Q: The target is a bacterial phasin domain-containing protein, and the starting design is a 76-residue minibinder.

Target: MVEQFQKFGEEFHRAGKNGFDAAIRSFGDVNQGLQAIATKVADYQKKALEDGTRTFEKLMGAKSIEQAVEIQAQFAKTAYDTYIAEMSKIGQMYVAVARNAYKPVAQTVDKRAQEATS

Starting design: SDPDEEDRQEKKGITINFLAQIQFPIDQAEGVLSIIEFANPFGDKPLNEDIEKIEDLIEHNKRVYDKVQKILDALN

Co-folded model of the target and the binder:
Amino acid sequence: MVEQFQKFGEEFHRAGKNGFDAAIRSFGDVNQGLQAIATKVADYQKKALEDGTRTFEKLMGAKSIEQAVEIQAQFAKTAYDTYIAEMSKIGQMYVAVARNAYKPVAQTVDKRAQEATS
Amino acid sequence: SDPDEEDRQEKKGITINFLAQIQFPIDQAEGVLSIIEFANPFGDKPLNEDIEKIEDLIEHNKRVYDKVQKILDALN
Repeated sequence: MVEQFQKFGEEFHRAGKNGFDAAIRSFGDVNQGLQAIATKVADYQKKALEDGTRTFEKLMGAKSIEQAVEIQAQFAKTAYDTYIAEMSKIGQMYVAVARNAYKPVAQTVDKRAQEATS
Repeated sequence: SDPDEEDRQEKKGITINFLAQIQFPIDQAEGVLSIIEFANPFGDKPLNEDIEKIEDLIEHNKRVYDKVQKILDALN
């Protein structure tokens, strides 16, 4: 009886430790993914500000309404193309983070099921 | 309708819109810092370097905002 409780306690602690270790590892992967997304967003925002500042300087120096419209149209096209490209990259990074967050739950469930059948 | 006044009003409108465009990234970057701080409860060095980069971005945007605000004030 005492040996049975000790064996159960050891197996329960080992299963809990494995699940905790898997959760800690996957939390680290999620944190690295969030960090990468934050860095990417910051880099995009800095570049967008720099481009906007240059465009603003061009607009303040424009000598006709036609020139100002052309400058604004060119900026809008470039900004839109850049925005779409960067949001696509960030979206892919979010998908990767979601996959890493899911992974430890799936591994823990599979491990418990496997141990139950052994 | 005075062409010079129409030009000044157009430049004011462009400047006001640009101020809003600068403020939006500042607001978003402050939100991102909150997420990073939640994800980095132990202050890991690589994540601290990203925090510093984002803080530098915020400071940069605020300096540009101030310069553009002065230009708007001159147009008023």

How does the binder sit?

A: All structures and binding outcomes here are computed, not measured. The binder lays two helices along a helical stretch of the target. From helix 1, I14 and F18 cover the area around target F56 and L59, P25 and Q28 meet target Q45, and V32 and I36 reach target A38. Helix 2 runs back, from L47 beside target Q35 to I71 against target F56. This design is our initial template, the running best against which each candidate is compared.

Q: What does K53L do in helix 2?

A: It is predicted to weaken binding. The lysine has no stable target contact, and the leucine candidate cannot be placed reliably, so contacts do not explain the loss.

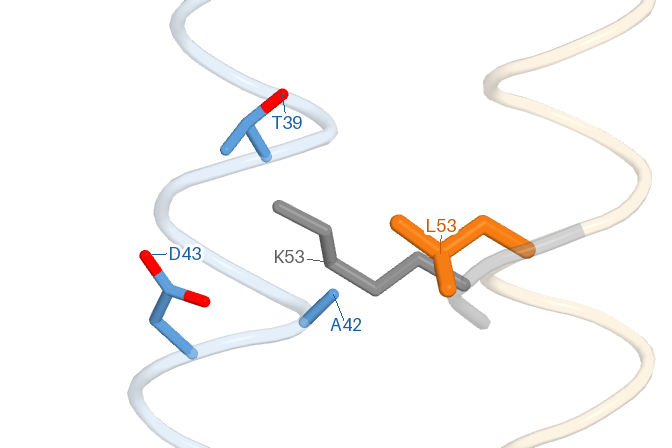
K53L with target T39, A42 and D43, showing the old side chain in gray, the new in orange and target residues in blue. The close-ups each come from a single predicted structure, whose polar contacts are dashed; the text follows the consensus of the predictions, so the two can differ.

Q: And D50P, in the same helix?

A: Predicted binding stays about level, and the template stands. Proline rests against target Q35 as aspartate does, while binder I14 adds a contact with target F56.

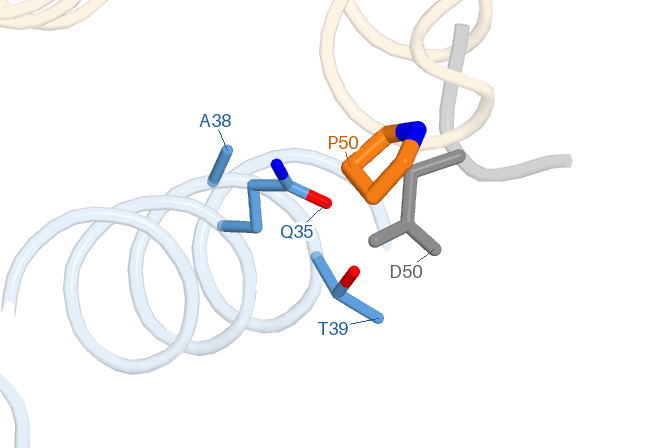
D50P with target Q35, A38 and T39.

Q: What about P25Y in helix 1?

A: This change is predicted to strengthen binding greatly, and it enters the template. Proline lies against target Q45. Tyrosine keeps that contact, adds a backbone hydrogen bond to it and reaches target A48. Elsewhere, binder I14 meets target F56, binder I35 meets target Y94, and binder D44 hydrogen-bonds to target N31, while binder N61 leaves target L49. Removing a mid-helix proline may let the whole helix seat better, with the larger side chain covering more surface.

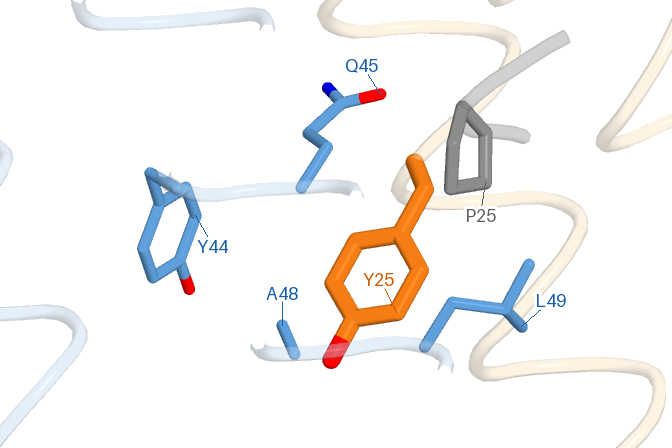
P25Y with target Y44, Q45, A48 and L49.

Q: How does Y25L fare together with D44S in the loop?

A: The pair is predicted to strengthen binding, and both carry forward. Leucine retains tyrosine's contacts and adds target L49, a natural hydrophobic partner. Serine preserves the hydrogen bond to target N31. Binder Q28 gains target Y44, while binder K53 loses contacts it has in the template with target T39 and A42. Neither change can be credited alone.

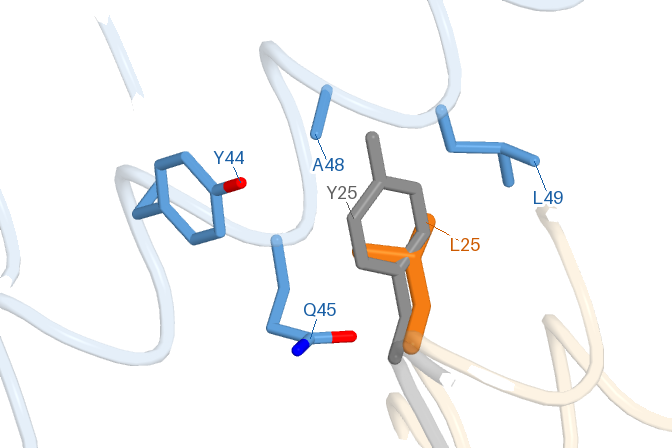
Y25L with target Y44, Q45, A48 and L49.

Q: What happens with F18D in helix 1?

A: Binding is predicted to be about the same, so F18 stays. Its ring covers target G52, T53 and F56, whereas aspartate meets target F56 and L59 and hydrogen-bonds to target Q72. The binder sits differently, however, so this does not show that a charge suits the original site.

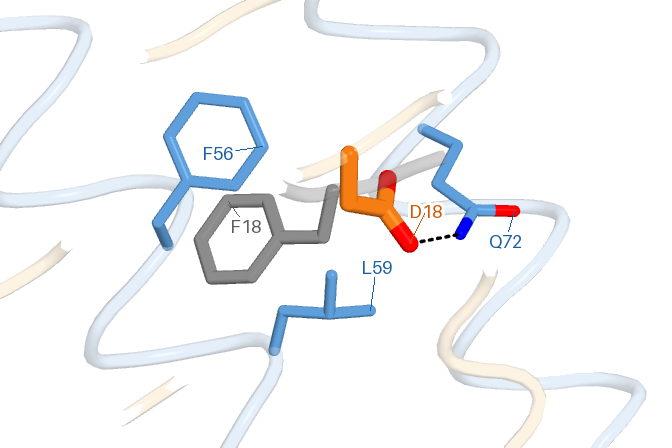
F18D with target F56, L59 and Q72, the old binder overlaid on the new pose.

Q: And E10A, earlier in that helix?

A: It leaves predicted binding essentially unchanged. Glutamate only grazes target I65 and A68, and alanine makes no lasting contact, so there seems little to lose.

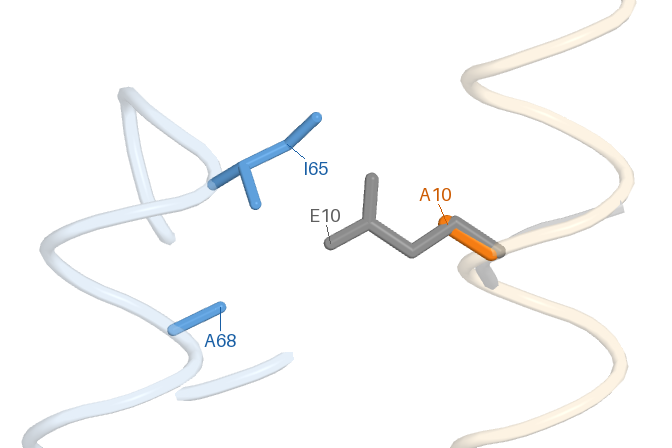
E10A with target I65 and A68.

Q: What does T15G do in helix 1?

A: Glycine here is predicted to weaken binding. Threonine sits against target F56, which glycine hardly reaches, although binder V68 picks up that ring. The lost side chain and glycine's poor support for helices could both contribute.

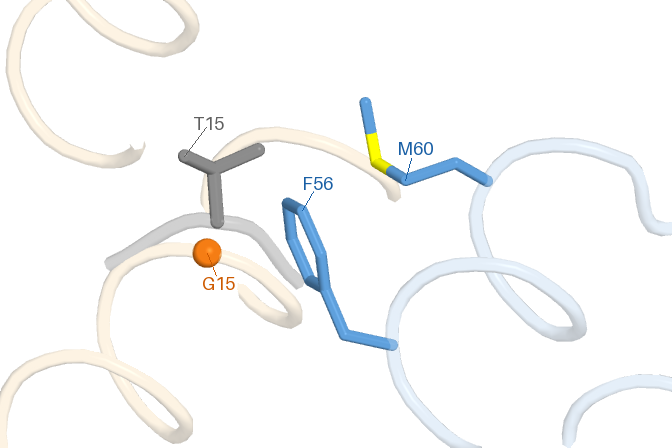
T15G with target F56 and M60.

Q: How about Q28V, further along?

A: The prediction is for similar binding, and the template holds. Glutamine touches target Y44 and hydrogen-bonds to target Q45, while valine merely brushes the latter. New contacts from binder L25 to target Y44 and binder A29 to target Q45 may compensate.

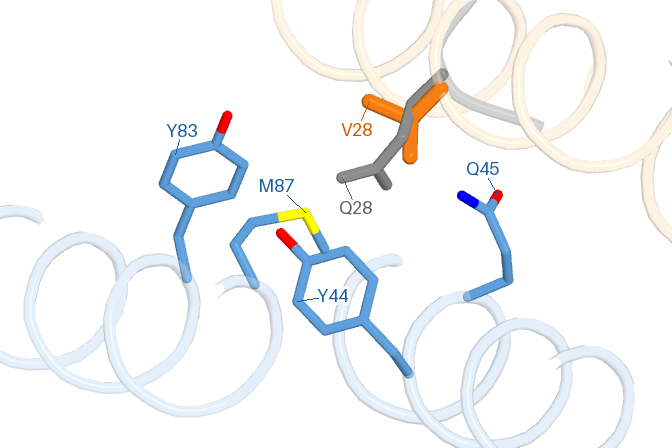
Q28V with target Y44, Q45, Y83 and M87.

Q: What if A39L in helix 1 accompanies P46T in helix 2?

A: Predicted binding hardly moves, and neither is kept. Leucine makes fuller contact with target L34 than alanine does. Threonine stays peripheral, skimming target N31 and Q35 where proline skims only the latter.

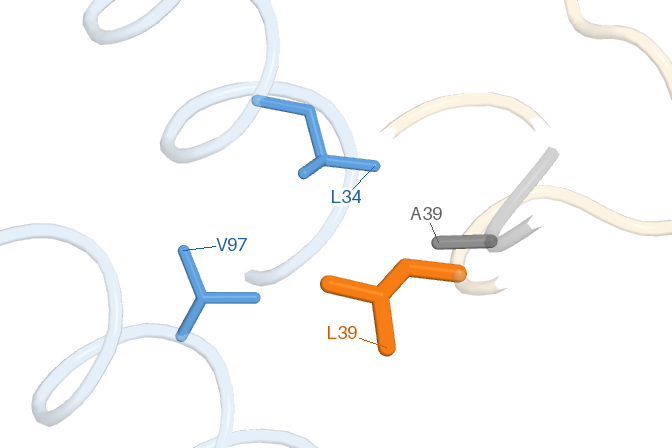
A39L with target L34 and V97.

Q: And P46E by itself?

A: No clear difference in binding is predicted. The position trades a faint contact with target Q35 for one with target T39, and the binder shifts. Binder K11 and I14 leave target F56, L59 and M60, while binder D7, K11 and I14 engage the patch at target I65 and V69, perhaps an even exchange.

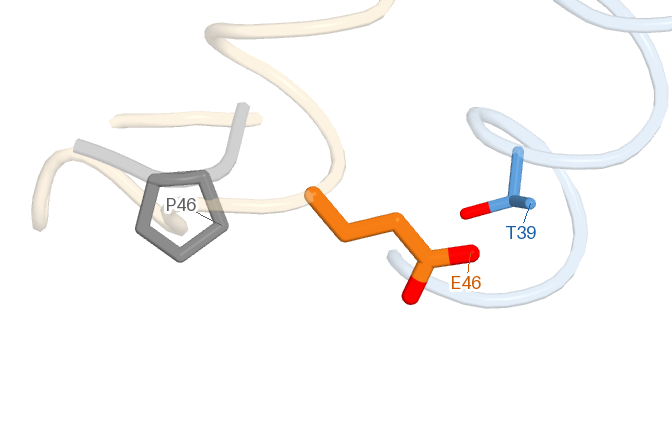
P46E with target T39, the old binder overlaid on the new pose.

Q: What comes of I22L in helix 1?

A: This candidate roughly matches the template in predicted binding. Isoleucine lightly touches target L49, and leucine lightly touches target G52. Binder V64 also loses target L49, at no evident cost.

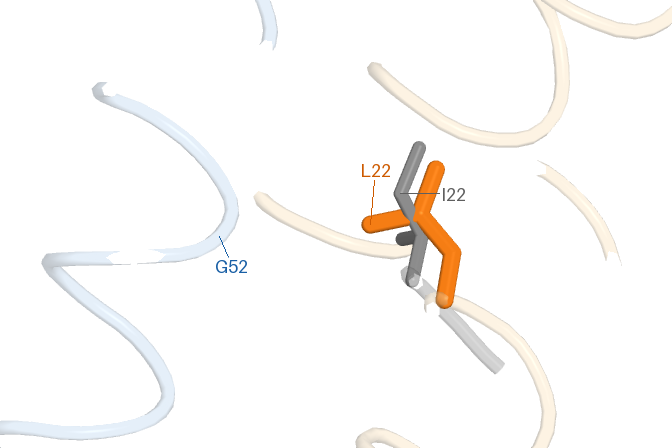
I22L with target G52, the old binder overlaid on the new pose.

Q: What about D50A in helix 2?

A: Alanine is predicted to strengthen binding, and this candidate becomes the template. Aspartate in the outgoing template lies against target A38, while alanine settles on target Q35. Binder K53 gains target A42 and binder I54 gains target V41, though binder Q21, Q28 and I36 lose target F75, Y44 and A38, respectively. A small, helix-favoring residue may seat helix 2 better. Removing the charge is probably not the whole reason, since proline makes no difference in the starting design.

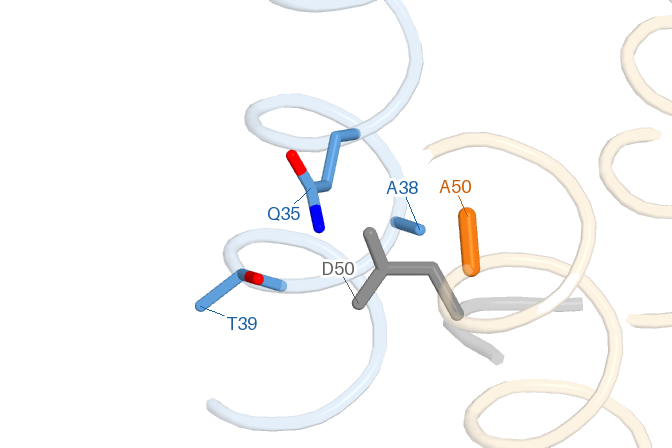
D50A with target Q35, A38 and T39.

Q: How do V64K and Y65R do together in helix 2?

A: They are predicted to leave binding much as it is, and neither carries forward. Lysine keeps valine's contact with target L49 and extends to target T53, plausibly through its long hydrocarbon stem. Neither tyrosine nor arginine at binder position 65 engages the target consistently.

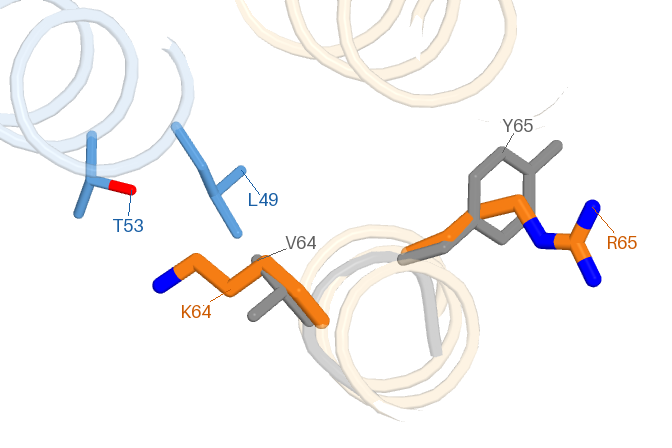
V64K and Y65R with target L49 and T53.

Q: And V64K paired with E10M in helix 1?

A: Expected binding is again comparable. Lysine meets target L49 and T53, and methionine leans on target I65, which glutamate only grazes. Binder I14 gains target M60 and binder Q21 gains target F75, yet the added contacts bring no clear advantage.

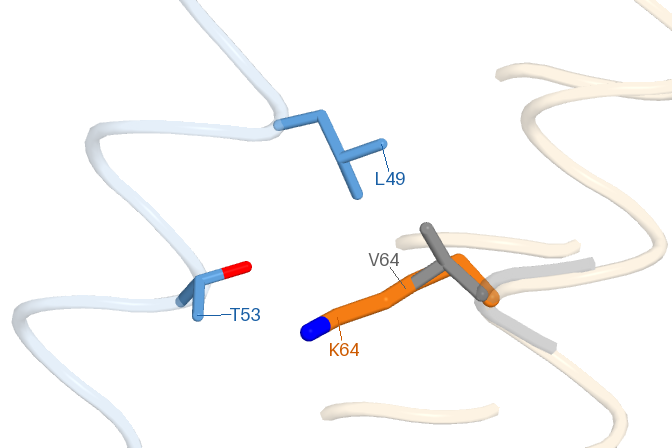
V64K with target L49 and T53.

Q: What does P46H do in helix 2?

A: It is predicted to be about neutral for binding. Histidine replaces proline's glancing contact with a closer fit against target Q35 and a backbone hydrogen bond to it. The contacts do not explain why no benefit follows.

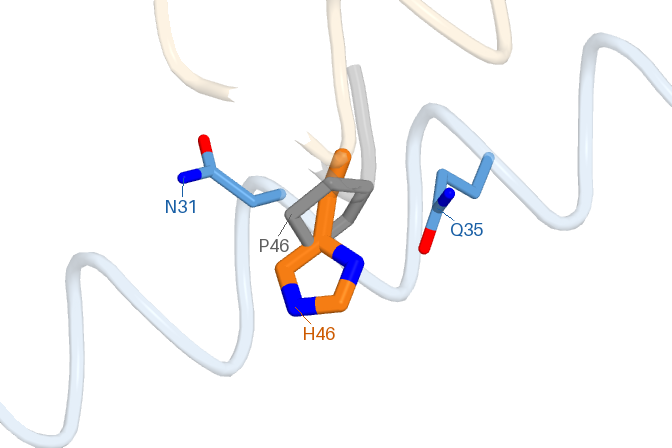
P46H with target N31 and Q35.

Q: What about I71T, at the far end of helix 2?

A: Predicted binding holds roughly steady, and the template keeps I71. Isoleucine rests on target F56, while threonine only brushes target F56 and M60. Helix 1 also covers that ring, which may be why the looser contact is tolerated.

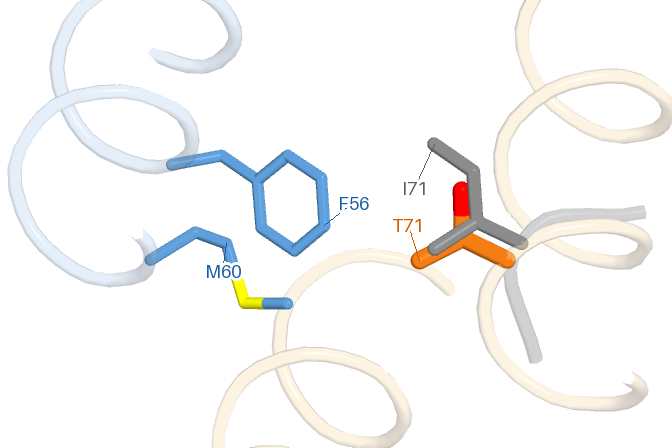
I71T with target F56 and M60.

Q: And L47T, near the beginning of that helix?

A: That change is predicted to weaken binding. Leucine lies across target N31 and L34, while threonine only hydrogen-bonds to the former. The polar bond seems a poor substitute for hydrophobic contact with target L34, even with binder Q21 gaining target F75.

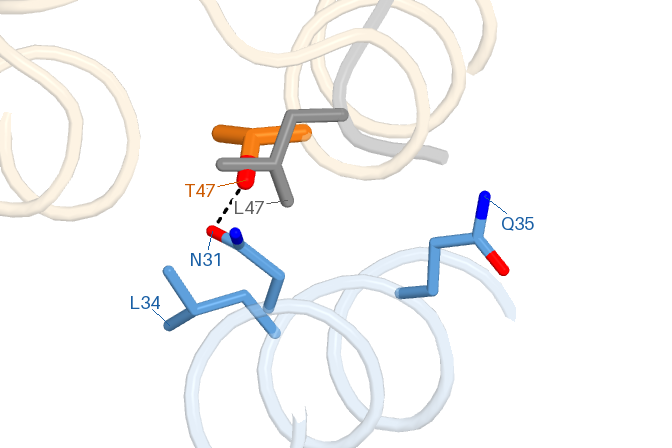
L47T with target N31, L34 and Q35.

Q: How does T15L fare in helix 1?

A: It is predicted to weaken binding greatly, so threonine stays. Both side chains touch target F56, but with leucine present, binder I71 loses that ring. The extra bulk may crowd this end of the interface. Losing the I71 contact is unlikely to be the whole explanation, since I71T loosens it with little effect.

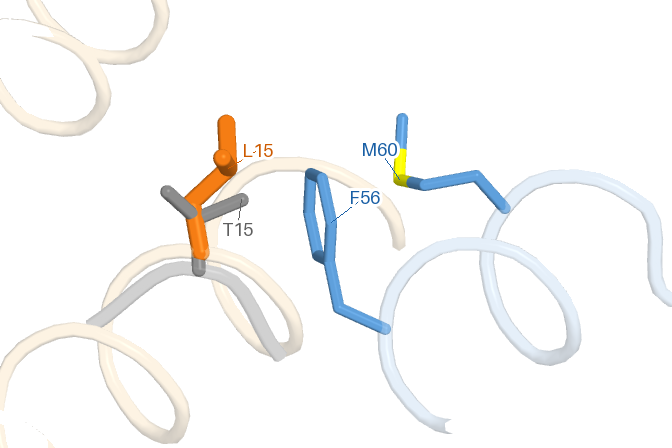
T15L with target F56 and M60.

Q: Which design ranks best overall?

A: The template with L25, S44 and A50. Together these changes are predicted to strengthen binding greatly over the start, and the interface is modelled with confidence.

Final design: SDPDEEDRQEKKGITINFLAQIQFLIDQAEGVLSIIEFANPFGSKPLNEAIEKIEDLIEHNKRVYDKVQKILDALN

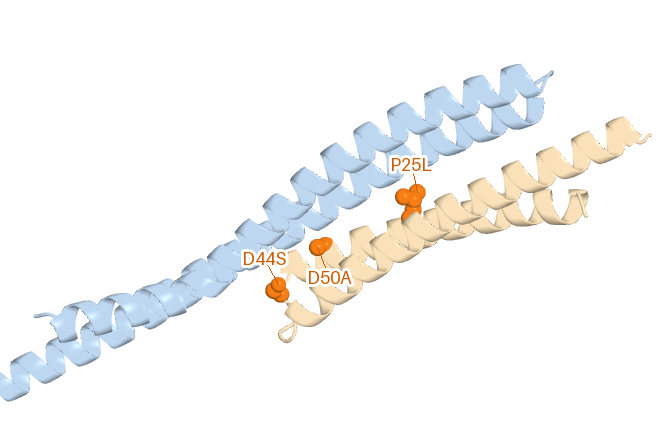
The whole final complex, with the target in pale blue, the binder in pale orange and the changed side chains L25, S44 and A50 as orange spheres.

Q: What does this target want from a binder?

A: The predictions favor two helices presenting a long, mostly hydrophobic face. At its center, they favor a sizeable hydrophobic residue at binder position 25, with leucine covering target Q45, A48 and L49. Binder Q28 and N61 hydrogen-bond to target Q45, though the bond from Q28 appears dispensable. Alongside, binder V32, I54 and L57 cover target A38, V41 and A42, but no candidate tests them.

Near the loop, the predictions favor a hydrophobic leucine at binder position 47 against target L34, and a small alanine at position 50 beside target Q35. At the opposite end, binder I14, T15, F18 and I71 surround target F56, where position 15 seems to need a modest side chain such as threonine.

They argue against proline at binder position 25, glycine or leucine at 15, threonine at 47 and, in the starting design at least, leucine at 53. Binder positions 10, 46 and 64 tolerate the changes tried, but extra contacts there bring no clear gain in predicted binding.